# Fitting a nanobody to a Flavobacterium HTH protein

The target was an HTH (helix-turn-helix) domain-containing protein from Flavobacterium, possibly a single domain of it. Its binding site combined a loop, nearby strands and a helical surface rich in aromatic side chains.

Target sequence: MPFSLKDLEQLSQYKNHTIKFDGYDYWWYSKIDNKWSLHCIKPFKSYQQGLEYIKYWLVKYAQEVINNEAIFERITDNVIKDVNIYEIANSNLKPLNKVIKILEIRPNLNQTEISEYLNITKMAVSKHFKKLKYVR

Starting binder, a 118-residue nanobody (VHH): QVQLQESGGGLVQAGGSLRLSCAASAAPGIKLDMGWYRQAPGKERAAAAAAYADGSTYAADSVKGRFTISRDNAKNTVYLQMNSLKPEDTAVYYCAAQDVSGPFTEYWGQGTQVTVSS

Modelled complex:
Amino acid sequence: MPFSLKDLEQLSQYKNHTIKFDGYDYWWYSKIDNKWSLHCIKPFKSYQQGLEYIKYWLVKYAQEVINNEAIFERITDNVIKDVNIYEIANSNLKPLNKVIKILEIRPNLNQTEISEYLNITKMAVSKHFKKLKYVR
Amino acid sequence: QVQLQESGGGLVQAGGSLRLSCAASAAPGIKLDMGWYRQAPGKERAAAAAAYADGSTYAADSVKGRFTISRDNAKNTVYLQMNSLKPEDTAVYYCAAQDVSGPFTEYWGQGTQVTVSS
């Protein structure tokens, strides 16, 4: 069964996910209606691998909750884009890859706006723009 | 939607064998990772063995060498051959399936009881 909106709301919360080590492999567990169960039937080889996978899917679940609740407002679409950009900014990606992915979401961002999302200097952003051959 | 039908559980003496089967009904083109998970009384559900859509398999260390998982892709069916059964293998065995496009464990069988007497 696909997840209901109620299930997605719970799955979008970090407190409802954990990784358990069974002595050999790392397993992603999630909590729905106060019950823990296996969330992904393939194990991970490390805690960090599982954590990154969980972080990716938390954002996806949150986006799906927003999409089902937003009937419509232009603001809702911009909120989803900002949530995605913030998740990228807080990820373990290298700075150049963060700039690339942020521009995929909002292609018209200038260097000042990107520096604010990433909390890095405009000069650092400018160096990444030169590598991407972008002139902004 | 995917529905799972499990069969093959029962009571067996220690050292005996059982074969579990799980048939999945899914729309054409859906590729499934499938596996067997077990829950003993008072314990959390844990992986036993799985057969993934890419042809790879998994077996928990506690069952390696005793349990063999196999898969018939034409029937969308996985089989768990359980040999050299021990009382510690006593549990409800659940089939699970997941669409390979995501980490969602969307589909679980009703469970089949396996009881291994000493």

Nothing here was measured; every structure and outcome was predicted. Numbering runs sequentially along each chain and follows no antibody scheme.

At the start, the binder's framework and its three variable loops, CDR1 to CDR3, converged on Ile41 in the target's loop. CDR2 also reached target Lys42, Pro43 and Trp27, while CDR3 lay against the helical Trp57 and Tyr61. Each design was made from, and compared with, the best so far, called the baseline.

## CDR3 and CDR2 across the site

The first design put isoleucine in place of Ala96, alanine in place of Ser101 and aspartate in place of Phe104. Given these mutations, the model expected diminished binding. Phe104 had rested against target Trp57 and Tyr61, while the other two only grazed the target. The variant could not be placed reliably. A charge among aromatic rings was plausibly costly, though its effect was not isolated.

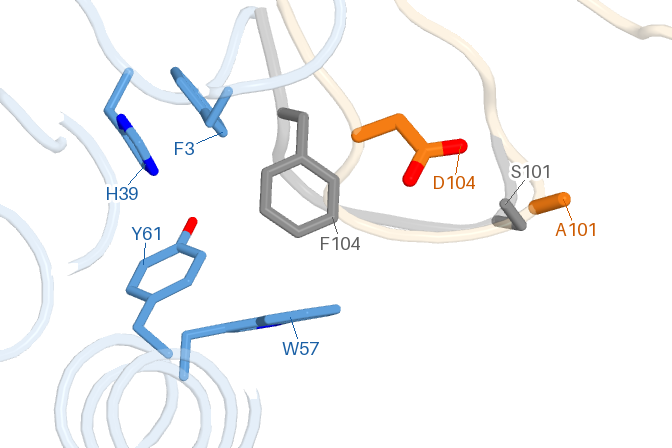
Aspartate in place of Phe104 and alanine in place of Ser101, overlaid on the earlier pose near target Trp57 and Tyr61, with old side chains gray, new ones orange and target residues blue. The close-ups each come from a single predicted structure, whose polar contacts are dashed; a bond that most other predictions lack is treated as absent in the text.

Next came arginine in place of Tyr52, histidine in place of Tyr58 and aspartate in place of Tyr107. Relative to the baseline, these seemed to disfavor the modelled complex. Tyr52 had hydrogen-bonded to the backbone of target Ile41 and leaned on Lys42, Tyr58 had covered Trp27 and Pro43, and Tyr107 had only brushed Met1. Lost aromatic packing may have mattered, but no dependable pose emerged to show it.

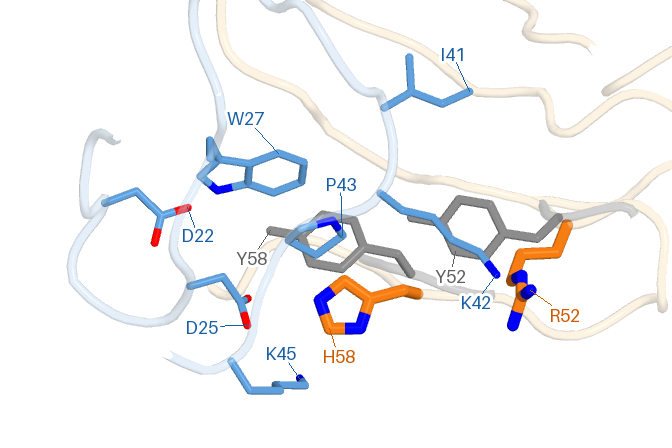
Histidine in place of Tyr58 and arginine in place of Tyr52, overlaid on the earlier pose near target Trp27 and Lys42.

With leucine in place of Phe104, the binder's predicted hold stayed about the same. The pose shifted, and leucine lay against target Tyr56 and Trp57, adding a backbone hydrogen bond to the latter. Binder Pro103 lost some packing and Gln98 a hydrogen bond, so gains and losses perhaps cancelled.

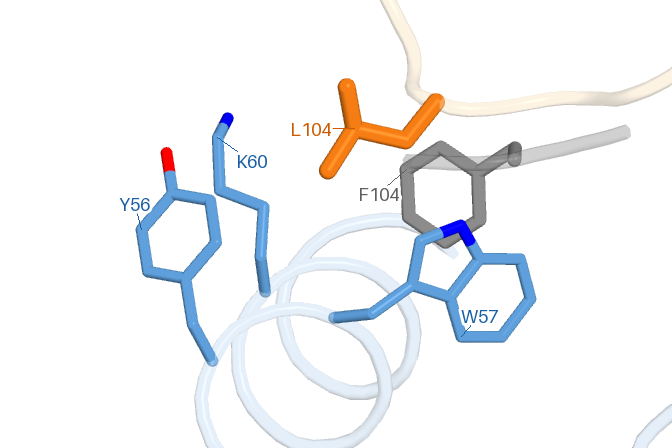
Leucine in place of Phe104 near target Tyr56 and Trp57, with the old binder overlaid on the new pose.

As I read the prediction, tyrosine in place of Glu106 was a non-event for binding. A backbone hydrogen bond with target Met1 gave way to packing against Phe3 and His39 and a hydrogen bond to the Leu38 backbone. Meanwhile binder Phe104 left target Trp57, suggesting another even exchange. Neither single mutation was kept.

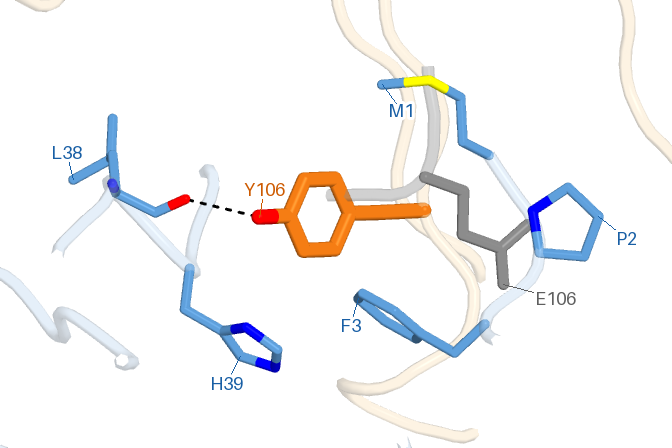
Tyrosine in place of Glu106, beside target Phe3, Leu38 and His39.

Given glutamine in place of Tyr52, isoleucine in place of Phe104 and asparagine in place of Thr105, the model expected weaker binding. The design removed the rings that had met target Lys42 and the helical aromatics, whereas Thr105 had lacked a steady partner. With the new pose uncertain, no one mutation could be blamed.

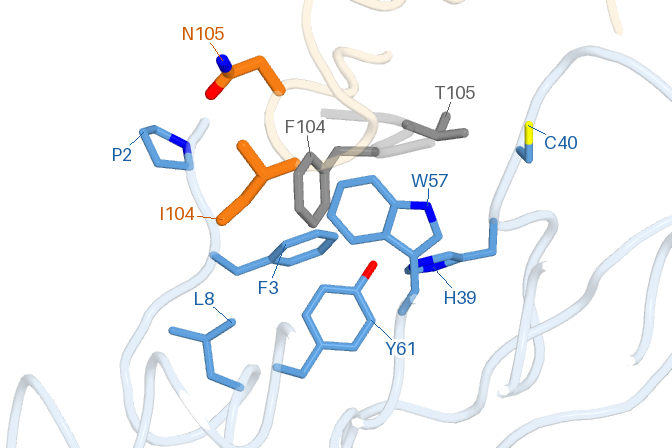
Isoleucine in place of Phe104 and asparagine in place of Thr105, overlaid on the earlier pose near target Phe3, Trp57 and Tyr61.

Another design combined phenylalanine in place of Tyr52, leucine in place of Phe104 and leucine in place of Glu106. Relative to the baseline, these appeared to strongly favor complex formation in the model, and all three were carried forward. Phe52 gave up tyrosine's hydrogen bond but contacted both Ile41 and Lys42 of the target. Leu104 met Leu58 and Tyr61, its backbone bonding to His39, and Leu106 traded the Met1 bond for packing against His39 and Ile41.

More nonpolar cover around target Ile41 offered one explanation. Leu104 alone had changed little, so the gain presumably required one or both of its companions.

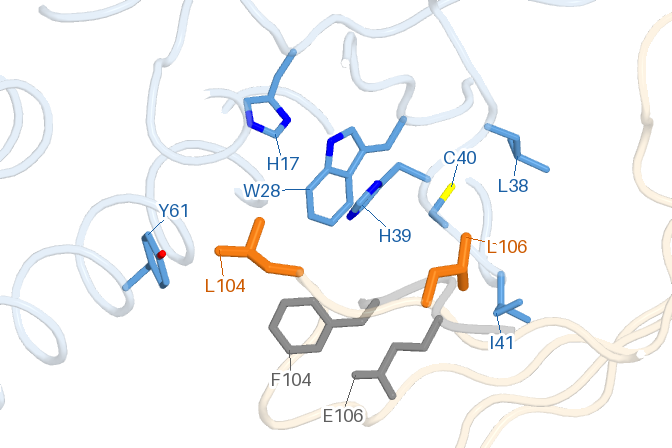
Leucines in place of Phe104 and Glu106, near target His39, Ile41 and Tyr61.

With tryptophan in place of Leu104, the predicted hold loosened. The large ring reached target Trp57, Lys60, Tyr61 and Glu64, but the backbone bond to His39 and the Leu58 contact disappeared. Broader contact along the helical surface apparently did not repay those losses.

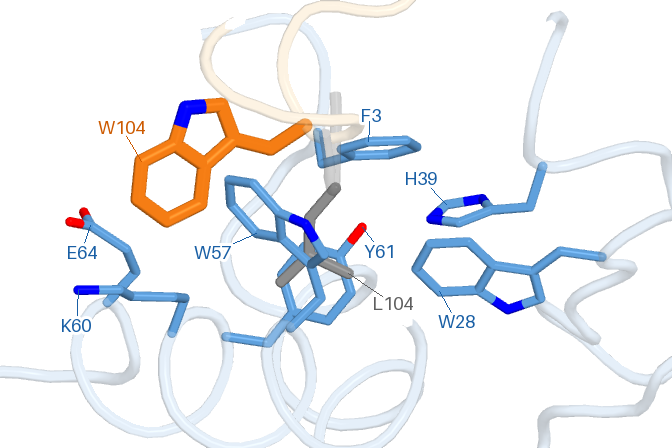
Tryptophan in place of Leu104, beside target Trp57, Lys60, Tyr61 and Glu64.

## Around the target's Ile41 and Lys42

To my eye, phenylalanine in place of Asp33 was a large loss for predicted binding. This CDR1 aspartate had sat against target Ile41, and the variant found no trustworthy pose. An aromatic ring often suits an isoleucine neighbor, but here it may have lacked room or removed a useful polar group.

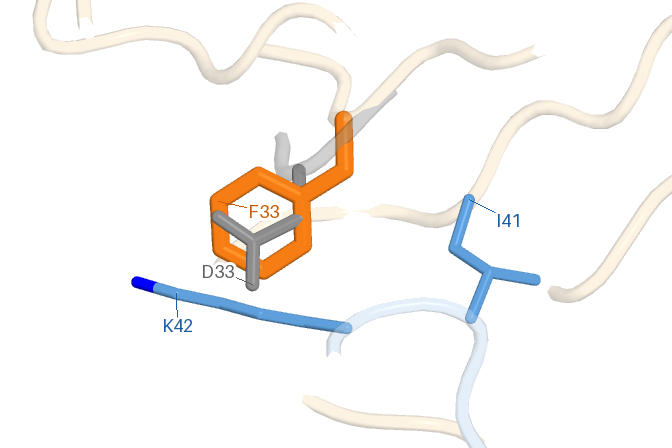
Phenylalanine in place of Asp33, near target Ile41 and Lys42.

Given arginine in place of Gly35, tyrosine in place of Phe52 and threonine in place of Tyr58, the model expected greatly diminished binding. Gly35 had just reached target Ile41, so arginine could have crowded it, and threonine offered less surface for Trp27 and Pro43. Position 52, beside Ile41 and Lys42, simply regained its starting residue. The pose was unresolved, and the causes could not be separated.

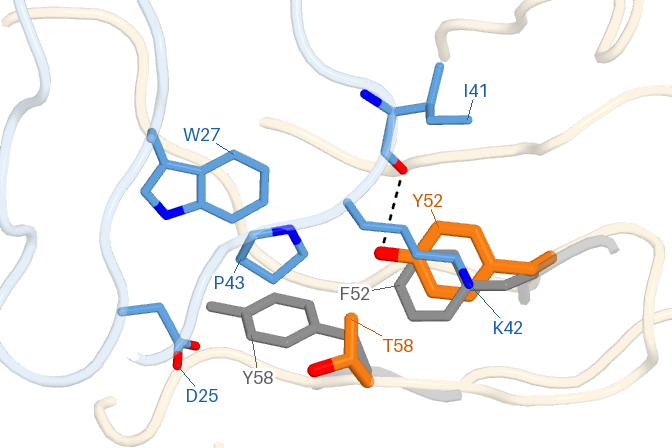
Threonine in place of Tyr58 and tyrosine in place of Phe52, near target Trp27, Lys42 and Pro43.

Relative to the baseline, leucine in place of Phe52 seemed to leave predicted complex formation unaffected. Leucine kept contact with target Lys42 but released Ile41, which binder Ala50 now touched, perhaps compensating. Binder Asp54 also lost its salt bridge to Lys42. Phe52 stayed.

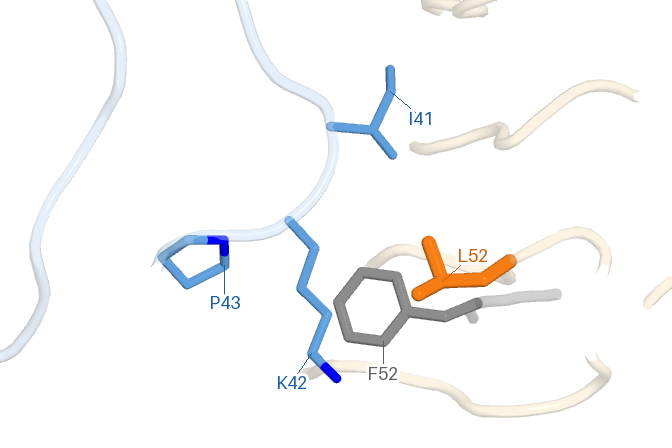
Leucine in place of Phe52, beside target Ile41, Lys42 and Pro43.

## CDR3 against the aromatic surface

With methionine in place of Pro103, the predicted hold tightened greatly, and this design became the baseline. Proline had touched target Trp28, Tyr53 and Trp57. Methionine lay among Phe3, Trp57, Tyr61 and Glu64, with a backbone hydrogen bond to Tyr61. Its binder neighbor Leu104 lost the His39 bond and now rested on Trp28 and Trp57.

Methionine's flexible, sulfur-containing side chain fits well against aromatic rings. Replacing proline also frees the backbone and restores an amide hydrogen, and either change could have contributed.

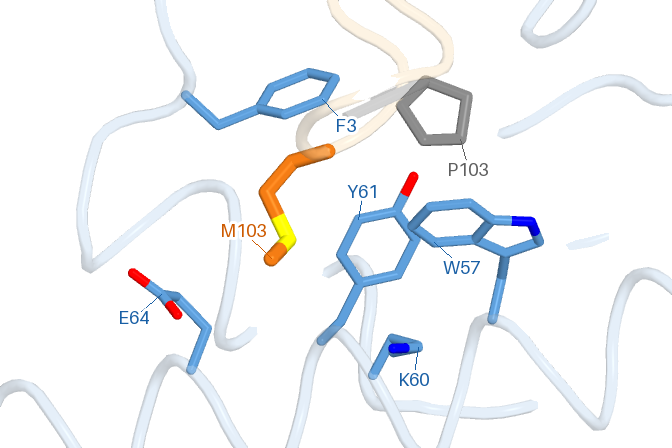
Methionine in place of Pro103 near target Phe3, Trp57, Tyr61 and Glu64, with the old binder overlaid on the new pose.

I read phenylalanine in place of Leu104 as a loss for predicted binding. The ring retained target Trp28 and Trp57 and added Cys40, so its contacts did not explain the decline. These two residues had performed alike in the starting design, suggesting that the preference depended on the surrounding mutations.

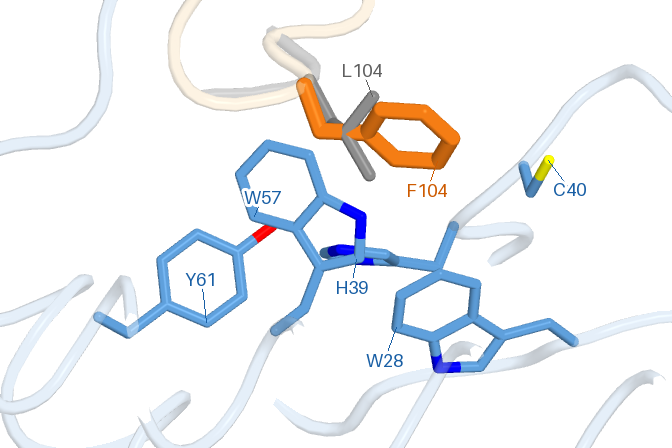
Phenylalanine in place of Leu104, beside target Trp28, Cys40 and Trp57.

## The binder's aspartates beside the target loop

Given threonine in place of Asp33, the model expected poorer binding. Threonine still touched target Ile41, but binder Phe52 lost that contact while Gln98 gained it. The branched shape or missing charge may have rearranged the local packing.

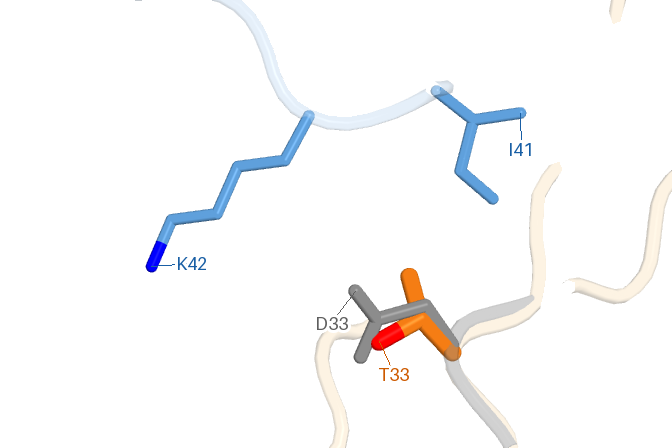
Threonine in place of Asp33, near target Ile41 and Lys42.

Against the baseline, glutamate in place of Asp54 seemed to make little difference to the modelled complex, and it was not kept. The salt bridge with target Lys42 vanished, with no lasting contact replacing it. As with leucine at position 52, the bridge appeared dispensable, as ion pairs competing with water often are.

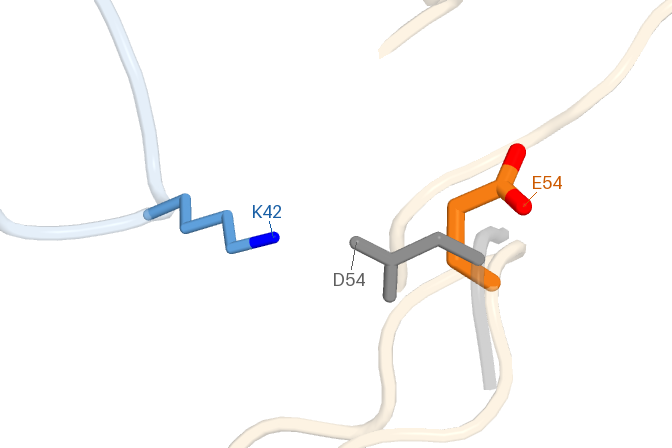
Glutamate in place of Asp54, shown with target Lys42.

## CDR3 and CDR1 near target Trp57 and Ile41

With histidine in place of Gly102, the predicted hold loosened sharply. Glycine had skimmed target Trp57, and histidine only skimmed Trp57 and Tyr61, while binder Met103 lost its packing against Tyr61 and Glu64. Glycine may have allowed a backbone shape that seated its neighbor.

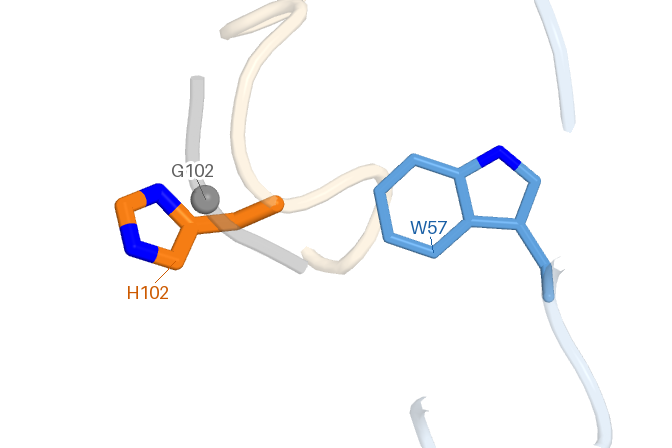
Histidine in place of Gly102, near target Trp57.

A further design carried arginine in place of Gly102, phenylalanine in place of Leu104 and serine in place of Thr105. As I saw it, this was a large loss for predicted binding. Positions 102 and 105 remained marginal contacts. Phe104 spread across a wider target patch, including Leu11, His39 and Tyr61, but binder Met103 moved its backbone bond from Tyr61 to His39, and Phe52 left Ile41. A displaced CDR3 seemed plausible, though the mutations' separate shares were unknown.

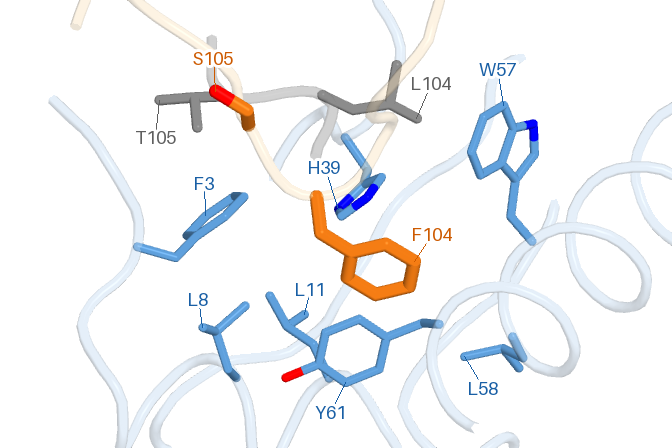
Phenylalanine in place of Leu104 and serine in place of Thr105, near target Phe3, Leu11, His39 and Tyr61.

Given leucine in place of Asp33, the model expected much weaker binding. Leucine still met target Ile41, and binder Gln98 lost contact with Cys40, too little to explain so large a drop. Since phenylalanine, threonine and leucine had all fared worse, aspartate's compactness and charge probably mattered here.

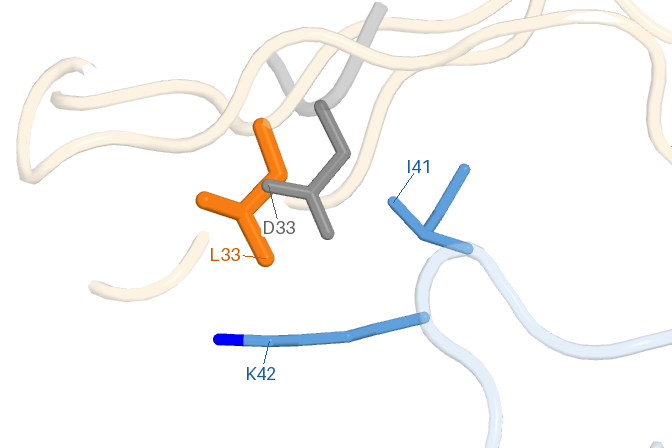
Leucine in place of Asp33, beside target Ile41 and Lys42.

## The interface as a whole

The best design carried phenylalanine in place of Tyr52, methionine in place of Pro103, and leucines in place of Phe104 and Glu106. It was predicted to bind far better than the start, with a confidently modelled interface.

Its sequence: QVQLQESGGGLVQAGGSLRLSCAASAAPGIKLDMGWYRQAPGKERAAAAAAFADGSTYAADSVKGRFTISRDNAKNTVYLQMNSLKPEDTAVYYCAAQDVSGMLTLYWGQGTQVTVSS

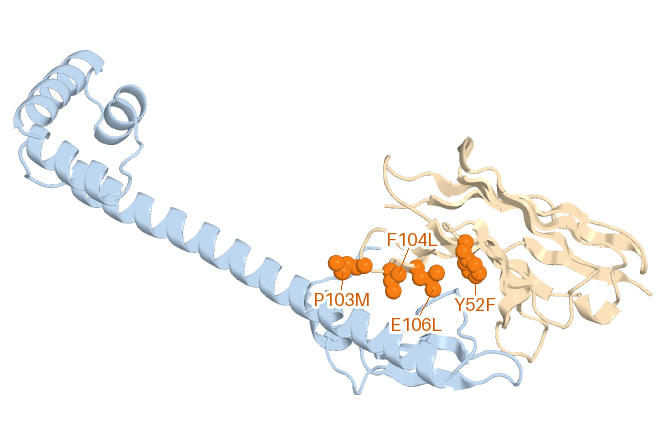
The whole complex, with the target pale blue, the binder pale orange and side chains that differ from the start as orange spheres.

The predictions favored a binder that enclosed target Ile41 with nonpolar side chains at positions 52 and 106, alongside Asp33, while Tyr37 and Gln98 hydrogen-bonded to the target loop's backbone. Binder Tyr58 covered target Trp27 and Pro43, though it was never changed alone. Against the target's aromatic surface, they favored Met103, flanked by a flexible Gly102 and an aliphatic Leu104.

They disfavored larger or uncharged replacements for Asp33, bulk at position 102 and, once its neighbors had changed, aromatic rings at position 104, even when those rings touched more of the target.